# Reading a minibinder's interface with a peroxiredoxin

The surface covered by this binder combines an exposed β-strand edge with a largely hydrophobic patch of neighbouring strands and helices. It belongs to a peroxiredoxin from Mucilaginibacter conchicola. Our 63-residue minibinder lays a strand along that edge and two helices over the patch.

The target sequence: MHNLNIINQIAESPVTNLELLCSGSAELRGEKEWRIRSTSGSPLFFVSDNFLEADVANPLQLIAAAWSASFISAVQIYCDYYRIGLPTPAAADAEIDLIMHYTGLRMAARLNVILQGISFEEANALVISAQHTCAYSKMLQKNIDVDINVVI

The starting binder: MSMTVEEADAALELMLAYSVRRYGIPVEIRIYRDKETGEVDFRSSKNDPDLVRDLRELLDAMQ

Computed backbone of the complex, before any changes:
């Protein structure tokens, strides 16, 4: 009896080998608004209007959709900052490809930002500013080739 | 090979956004490193097998 309890206590101790790197949550606020929080980064906010409506079949397609939505949210913030009116809502198309490379499987990412009805200089300023604030840029730039283009 | 805290946070944010976009469910996720092997894994507040499989694939792709 006593020896079995000691053995069980010892067997239940091995969680000390795990180091927590980060944690976070996604919470629904209202019908379509999602809030994402993490312990090591700034809070992420995104509007769900561009989510749950996509028919995404694989993780790369969903990463691309999340990237485009996050980037557009950042663009909208900077529209207010730069006092740029958009006659048509901003949109973005993202593609992430797997490429067979001699060093292994690689990923490449392209983002086309559609900003109709403004000058190229205005659109470029928005994209450069949004690129600096988009959380996905840190992860993508470290692991894959990233191209961001502006379409006016 | 080794994932920094900054890299883990970026992966975490993608995994959380994925859970919202694919499944539309609230979730908490924690990412851990095994101190002896250096391997990185996660735990989720939701145990749906399809979600867990997809999140594992995402995390593995970021390493």
């Amino acid at each position: 009896m006593h020896n079995l309890n000691i053995i069980n206590q010892i067997a239940e101790s091995p969680v000390t080998n795990l180091e927590l790197l980060c944690s976070g949550s996604a919470e629904l606020r209202g019908e379509k608004e999602w809030r994402i929080r993490s312990t090591s980064g700034s809070p992420l906010f995104f509007v769900s209007d561009n989510f749950l409506e996509a028919d995404v079949a694989n993780p790369l397609q969903l990463i691309a959709a999340a990237w485009s939505a996050s980037f557009i949210s950042a663009v909208q913030i900077y529209c207010d900052y730069y006092r740029i009116g958009l006659p048509t809502p901003a949109a973005a198309d993202a593609e992430i490809d797997l490429i067979m490379h001699y060093t292994g499987l690689r990923m490449a990412a392209r983002l086309n930002v559609i900003l109709q009805g403004i000058s190229f200089e205005e659109a470029n300023a928005l994209v450069i500013s949004a690129q600096h604030t988009c959380a996905y840029s840190k992860m993508l730039q470290k692991n894959i080739d990233v191209d961001i283009n502006v379409v006016i | 090979m080794s994932m920094t805290v900054e890299e883990a946070d970026a992966a975490l944010e993608l995994m959380l956004a994925y859970s919202v976009r694919r499944y539309g469910i609230p979730v908490e996720i924690r990412i851990y490193r095994d101190k002896e092997t250096g391997e990185v894994d996660f735990r989720s507040s939701k145990n749906d097998p399809d979600l867990v499989r997809d999140l594992r694939e995402l995390l593995d792709a970021m390493q």

Every structure and binding effect here is a computed prediction, not a measurement. Mutations are always in the binder, and each mutant is compared with the parent sequence, the best design up to that point.

## 1. Y18N

Y18, in the first helix, rests against target P59 and L62. Does Y18N leave predicted binding better or worse than in the parent sequence?

Worse, by prediction. The mutant has no dependable pose, but a small polar amide plausibly makes a poor substitute for a ring on this nonpolar surface.

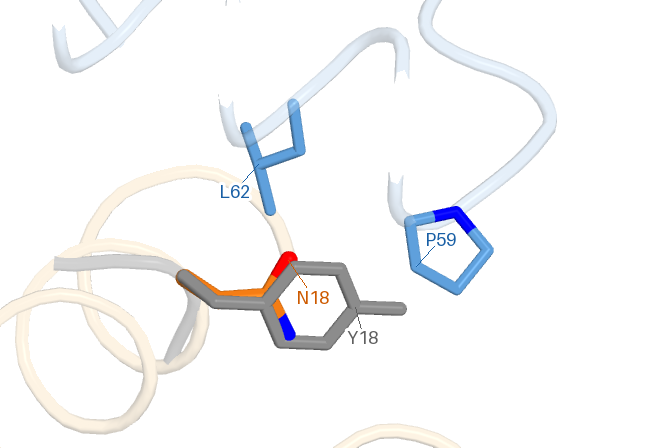
Y18N overlaid on the parent's pose near target P59 and L62, with the old side chain gray, the new one orange and target residues blue. The close-ups each come from a single predicted structure, whose polar contacts are dashed; only those that persist from model to model count as bonds in the text.

## 2. I31P

I31, in the first strand, touches target L21 and C22 and forms backbone hydrogen bonds with them. What outcome should we expect from I31P?

Binding is expected to be greatly diminished, and the complex cannot be modelled reliably. Proline lacks a backbone NH, so it likely breaks the strand pairing.

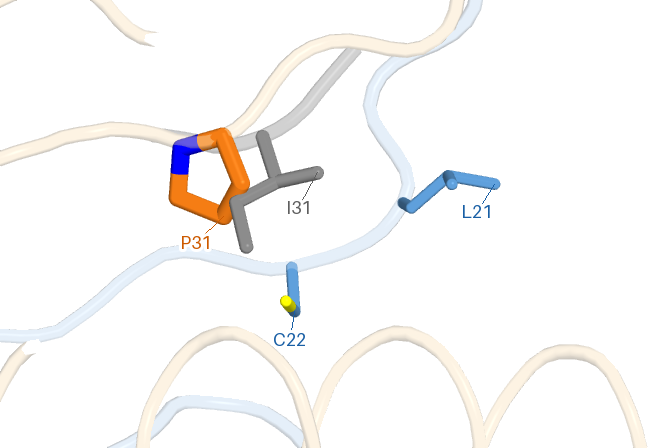
I31P overlaid on the parent's pose near target L21 and C22.

## 3. A61M

A61, in the second helix, only grazes target M107. Going by predicted binding, is A61M worth synthesizing?

Yes, binding is predicted to improve. Methionine reaches target L105 and M107, apparently covering hydrophobic surface that alanine left open. A61M enters the parent sequence.

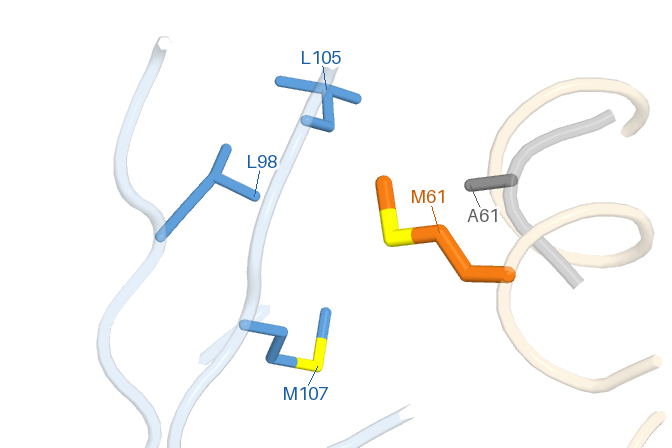
A61M with target L98, L105 and M107.

## 4. E7G and E13D

In the first helix, E7 forms a salt bridge with target K142, and E13 hydrogen-bonds to target Y136. Is E7G with E13D predicted to gain affinity?

No, predicted affinity falls sharply, and no trustworthy pose emerges. Glycine removes a charge and loosens helices, while aspartate shortens the reach; either could be responsible.

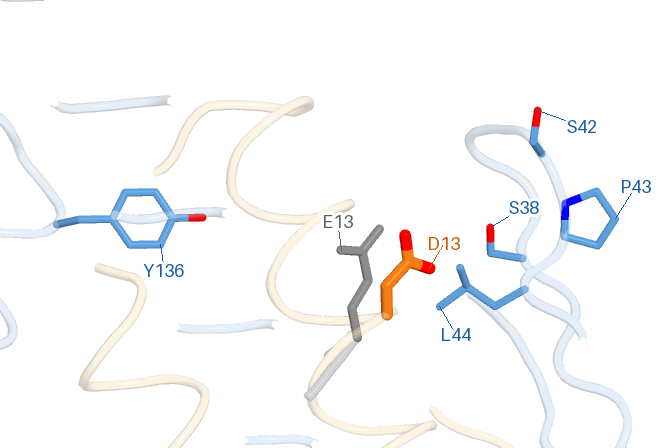
E13D with target S38, S42, P43, L44 and Y136.

## 5. R30F and E36K

R30, in the first strand, lies against target L20 and S23, while loop residue E36 touches target N17. How do R30F and E36K together affect the bound state?

It is greatly stabilised in the model. F30 keeps the old contacts and adds target I6, I7 and I10, while K36 still touches N17. Elsewhere, binder E7 gains a salt bridge to target K138. Burying a ring among isoleucines is an attractive explanation, but neither mutation is tested alone. Both are carried forward.

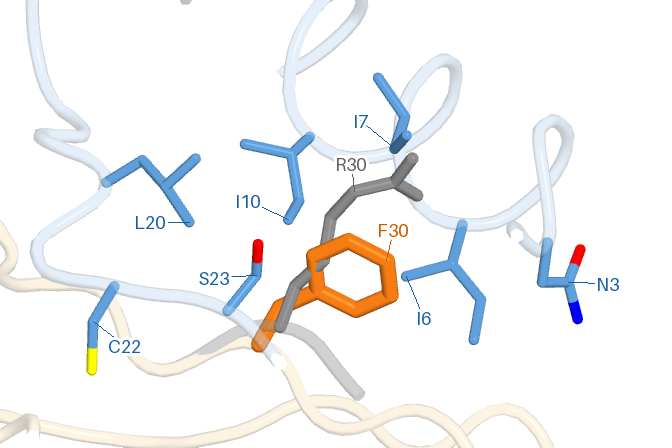
R30F with target N3, I6, I7, I10, L20, C22 and S23.

## 6. D9E

D9, in the first helix, hydrogen-bonds to target S38 and S40. Is D9E expected to make the binder stick better?

No, predicted binding is much worse. Glutamate touches target C22 and bonds to S40 and S42, giving up S38; binder E7 also loses target K138. This site seems to need aspartate's particular reach as well as its carboxylate.

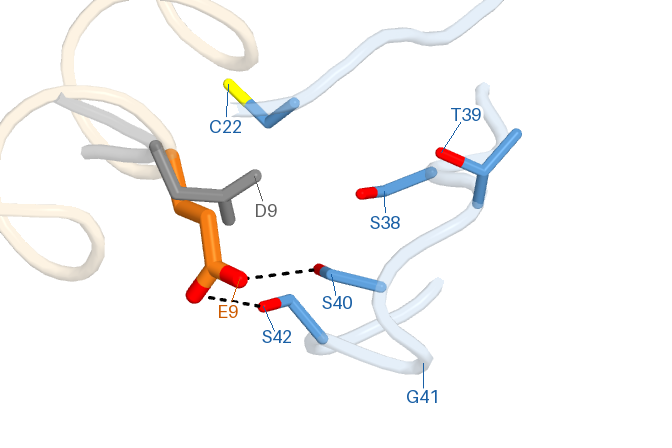
D9E with target C22 and S38 through S42.

## 7. V40I

V40, in the second strand, contacts target L21. Is computed binding better or worse with V40I?

Neither; predicted binding is about equal. Isoleucine only brushes L21, and scattered new contacts elsewhere bring no clear benefit. The parent sequence keeps valine.

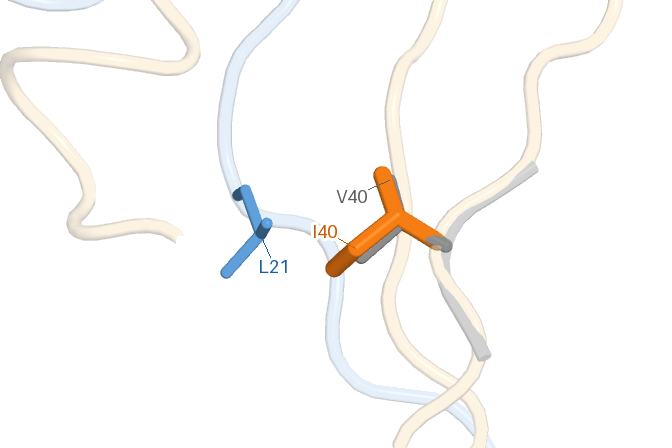
V40I with target L21.

## 8. A8E

A8, in the first helix, also sits against target L21. What should we expect from A8E?

Diminished binding, by prediction. Glutamate still touches L21, but binder D9 loses its bond to target S38. A larger, charged side chain may nudge the helix out of place.

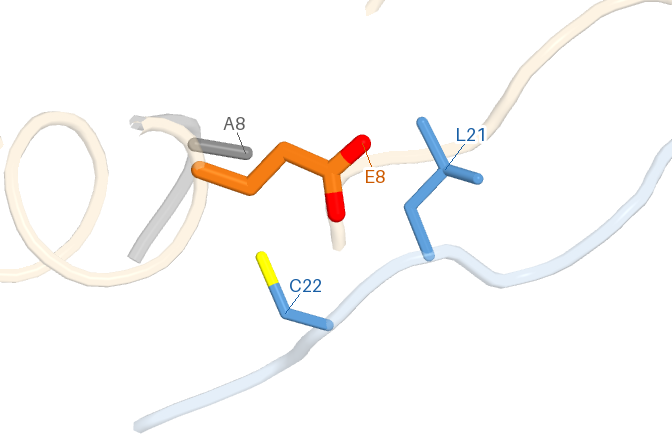
A8E with target L21 and C22.

## 9. E7F and E28D

E7 now forms salt bridges with target K138 and K142, and strand residue E28 touches target M1 and N3. Is a mutant with E7F and E28D worth making?

No, it is predicted to bind far worse. F7 meets target Y136 and M139 instead of the lysines, and D28 makes only glancing contact. Binder D9 and E13 lose their bonds to target S38 and Y136. The missing polar links may explain this, though the mutations cannot be separated.

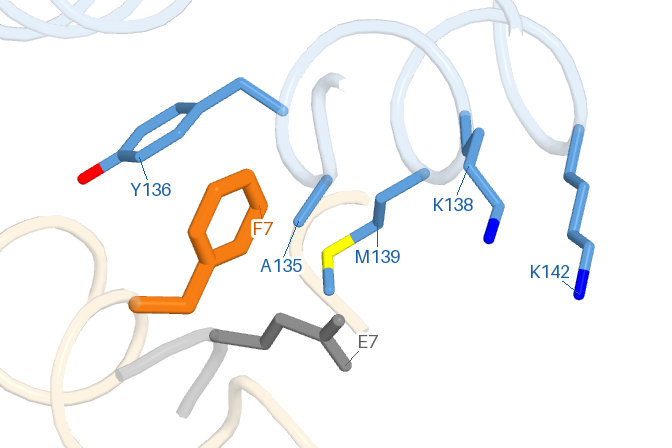
E7F with target A135, Y136, K138, M139 and K142.

## 10. P26A

P26, in the loop before the first strand, leans on target W34. Is P26A a predicted gain-of-affinity mutation?

No, it is predicted to reduce affinity greatly. Alanine scarcely reaches W34. Proline likely supplies both a snug contact with the indole and a rigid entry into the strand.

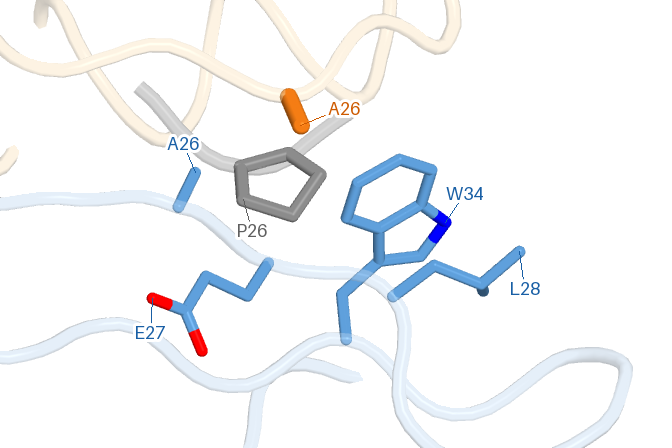
P26A with target A26, E27, L28 and W34.

## 11. V20F

V20, in the first helix, nestles among target W34, F46, F51 and P59. What does V20F do to the bound state?

The model has it strongly destabilised. Phenylalanine keeps W34, F46 and P59 but trades F51 for S48. That modest change hardly explains the loss; the ring may be too bulky for the pocket.

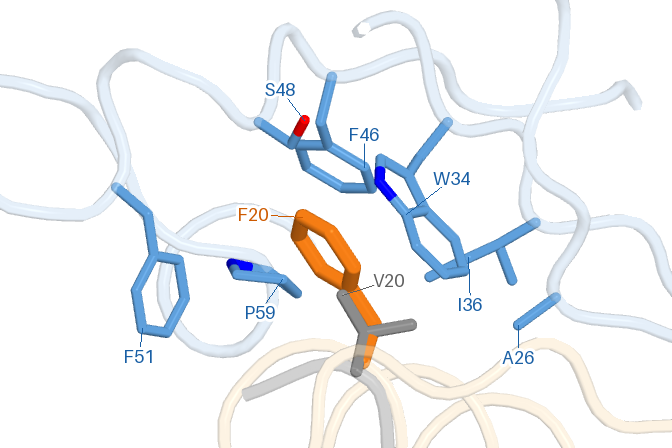
V20F with target A26, W34, I36, F46, S48, F51 and P59.

## 12. E13W and Y32W

E13 hydrogen-bonds to target S38 and Y136, and strand residue Y32 touches target L18. Are E13W and Y32W expected to help the binder stick?

No, they make predicted binding much worse. W32 retains L18, while W13 meets target I36, F45, P59 and L62 without the old hydrogen bonds. Those bonds may matter more than added hydrophobic contact, but either tryptophan could contribute.

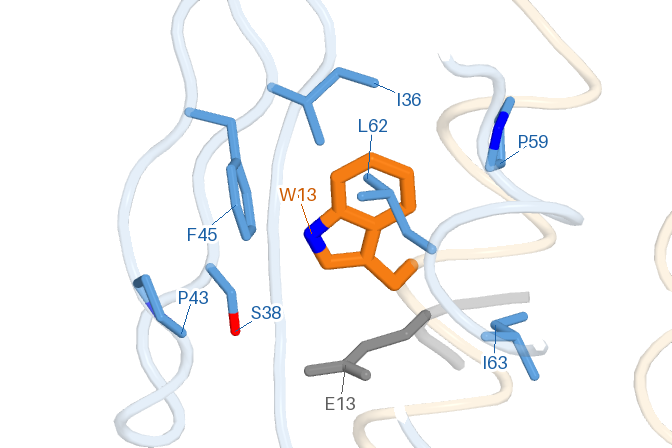
E13W with target I36, S38, P43, F45, P59, L62 and I63.

## 13. Y18A

In the current parent's model, Y18 lies against target L98 and L105. Does Y18A leave modelled binding better or worse?

Far worse, by prediction. Alanine merely skims target L62, and binder V20 and L58 lose contacts too. Together with Y18N, this suggests the position needs a large side chain with nonpolar surface.

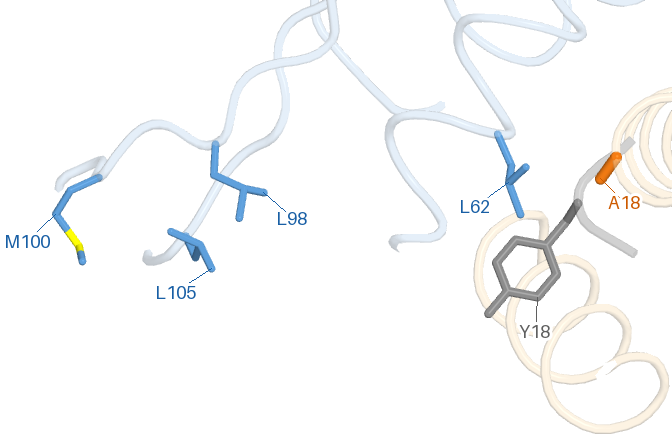
Y18A with target L62, L98, M100 and L105.

## 14. A8I and L14M

In the first helix, A8 touches target L21 and L14 touches target M107. What is the expected outcome of A8I with L14M?

Binding is expected to be much weaker. I8 keeps L21 and M14 adds target I63, M139 and L140, yet binder D9 loses target S38. Crowding at position 8 would fit A8E too, although L14M may share the blame.

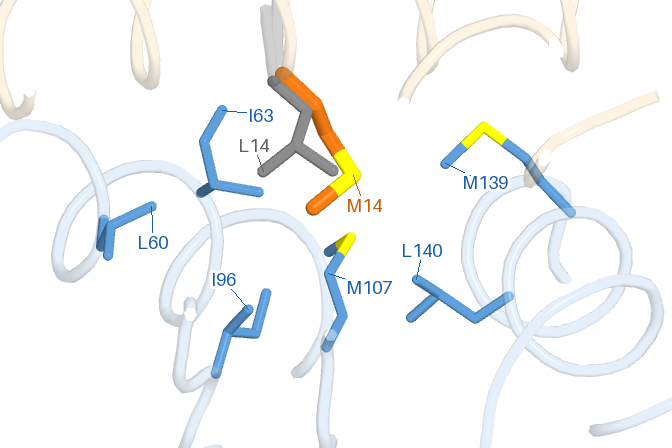
L14M with target L60, I63, I96, M107, M139 and L140.

## 15. D9A

D9 still bonds to target S38 and S40 in the parent sequence. Does its predicted binding make D9A worth synthesizing?

No, it is expected to bind much worse. Alanine makes no side-chain hydrogen bonds and hardly reaches target C22 or S40. With glutamate also disfavoured, a short, precisely placed carboxylate seems to be what fits.

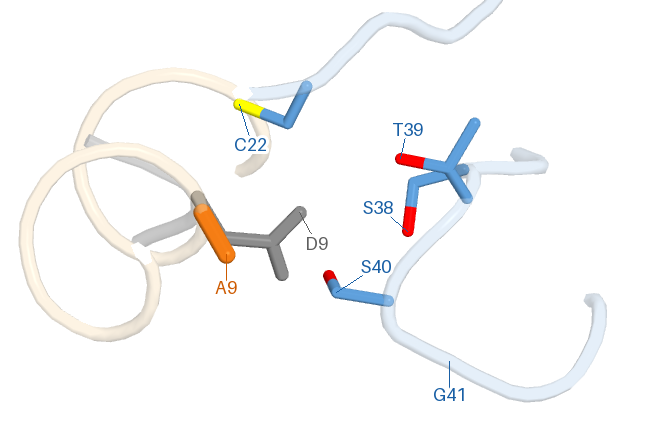
D9A with target C22 and S38 through G41.

## 16. M62L

M62, in the second helix, contacts target M139. Is M62L expected to gain affinity?

Yes, predicted affinity improves. Leucine touches target M107 as well as M139, and binder A11 now meets M139, though binder L58 loses target L98. The branched, less flexible side chain may fit more neatly between the methionines. M62L joins the parent sequence.

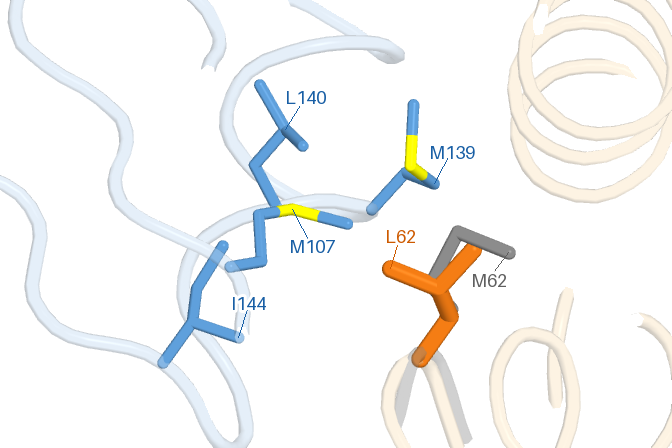
M62L with target M107, M139, L140 and I144.

## 17. D9E and P26E

Here D9 bonds to target S38, and P26 rests on target W34. How would you characterise the bound state with D9E and P26E?

It is predicted to be strongly destabilised. E9 bonds to target S40 in place of S38. E26 touches target E27, L28 and W34 and bonds to the L28 backbone. D9E alone was already costly, so the share due to P26E is unknown.

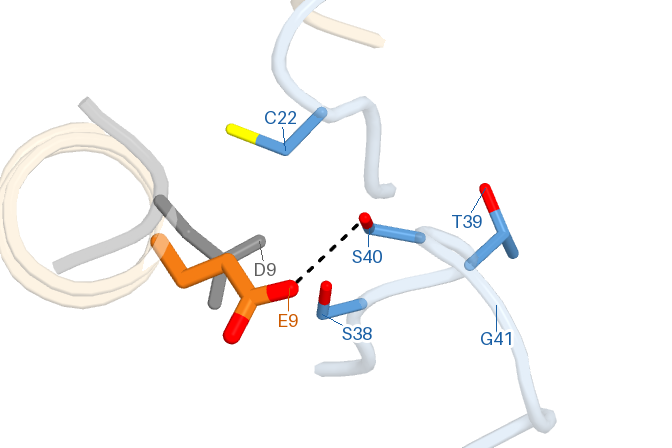
D9E with target C22 and S38 through G41.

## 18. K35P

Loop residue K35 forms a backbone hydrogen bond with target N17 and lies along N17, L18 and E19. Is K35P predicted to make the binder stick better?

No, predicted binding is far worse, and the pose shifts. Proline retains only faint contact with these residues. As with I31P, it probably disrupts the backbone pairing.

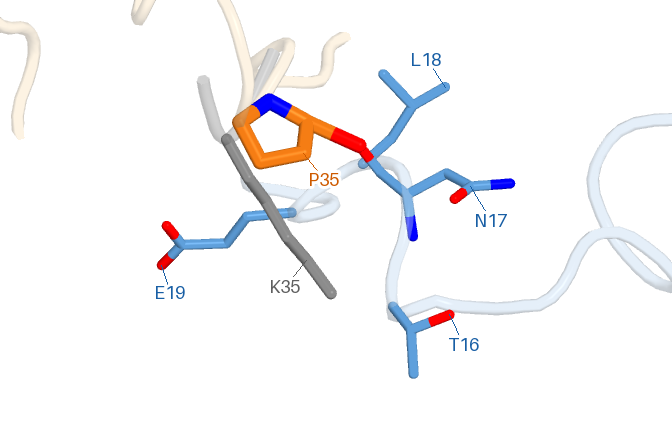
K35P near target T16, N17, L18 and E19, with the parent binder overlaid on the new pose.

## What this target wants

The best design carries R30F, E36K, A61M and M62L. It is predicted to bind far better than the starting binder, and its interface is modelled with confidence.

Its sequence: MSMTVEEADAALELMLAYSVRRYGIPVEIFIYRDKKTGEVDFRSSKNDPDLVRDLRELLDMLQ

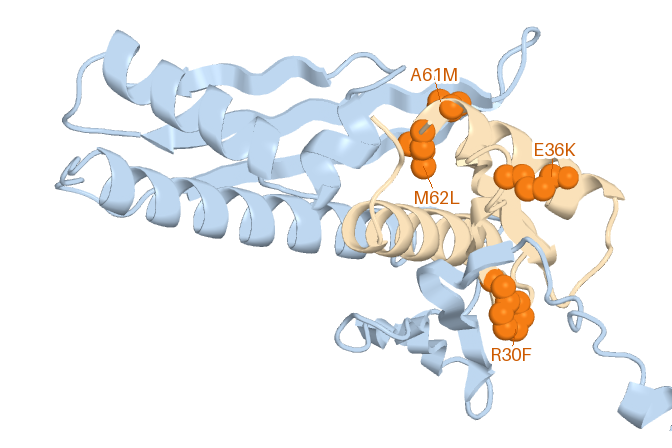
The final complex, with the target pale blue, the binder pale orange and side chains that differ from the start as orange spheres.

The predictions favor an unbroken strand pairing, with binder V27, I29, I31, R33 and K35 bonding to the target backbone between N17 and A26. Avoid proline at 31 and 35, but keep it at 26, beside target W34.

They favor hydrophobic side chains matched to the space: small A8 against target L21, compact V20 in the aromatic pocket, large Y18 by target L98 and L105, and M61 and L62 around target M107. F30 over target L20 and S23 is favored too, though tested only alongside K36.

Finally, they favor keeping the first helix's acidic anchors. Aspartate at 9, bonded to target S38, has the clearest support. E7 by target K138 and K142, and E13 by target Y136, have support only from paired mutations. Avoid trading these polar links for bulk, since extra contact alone does not reliably improve predicted binding.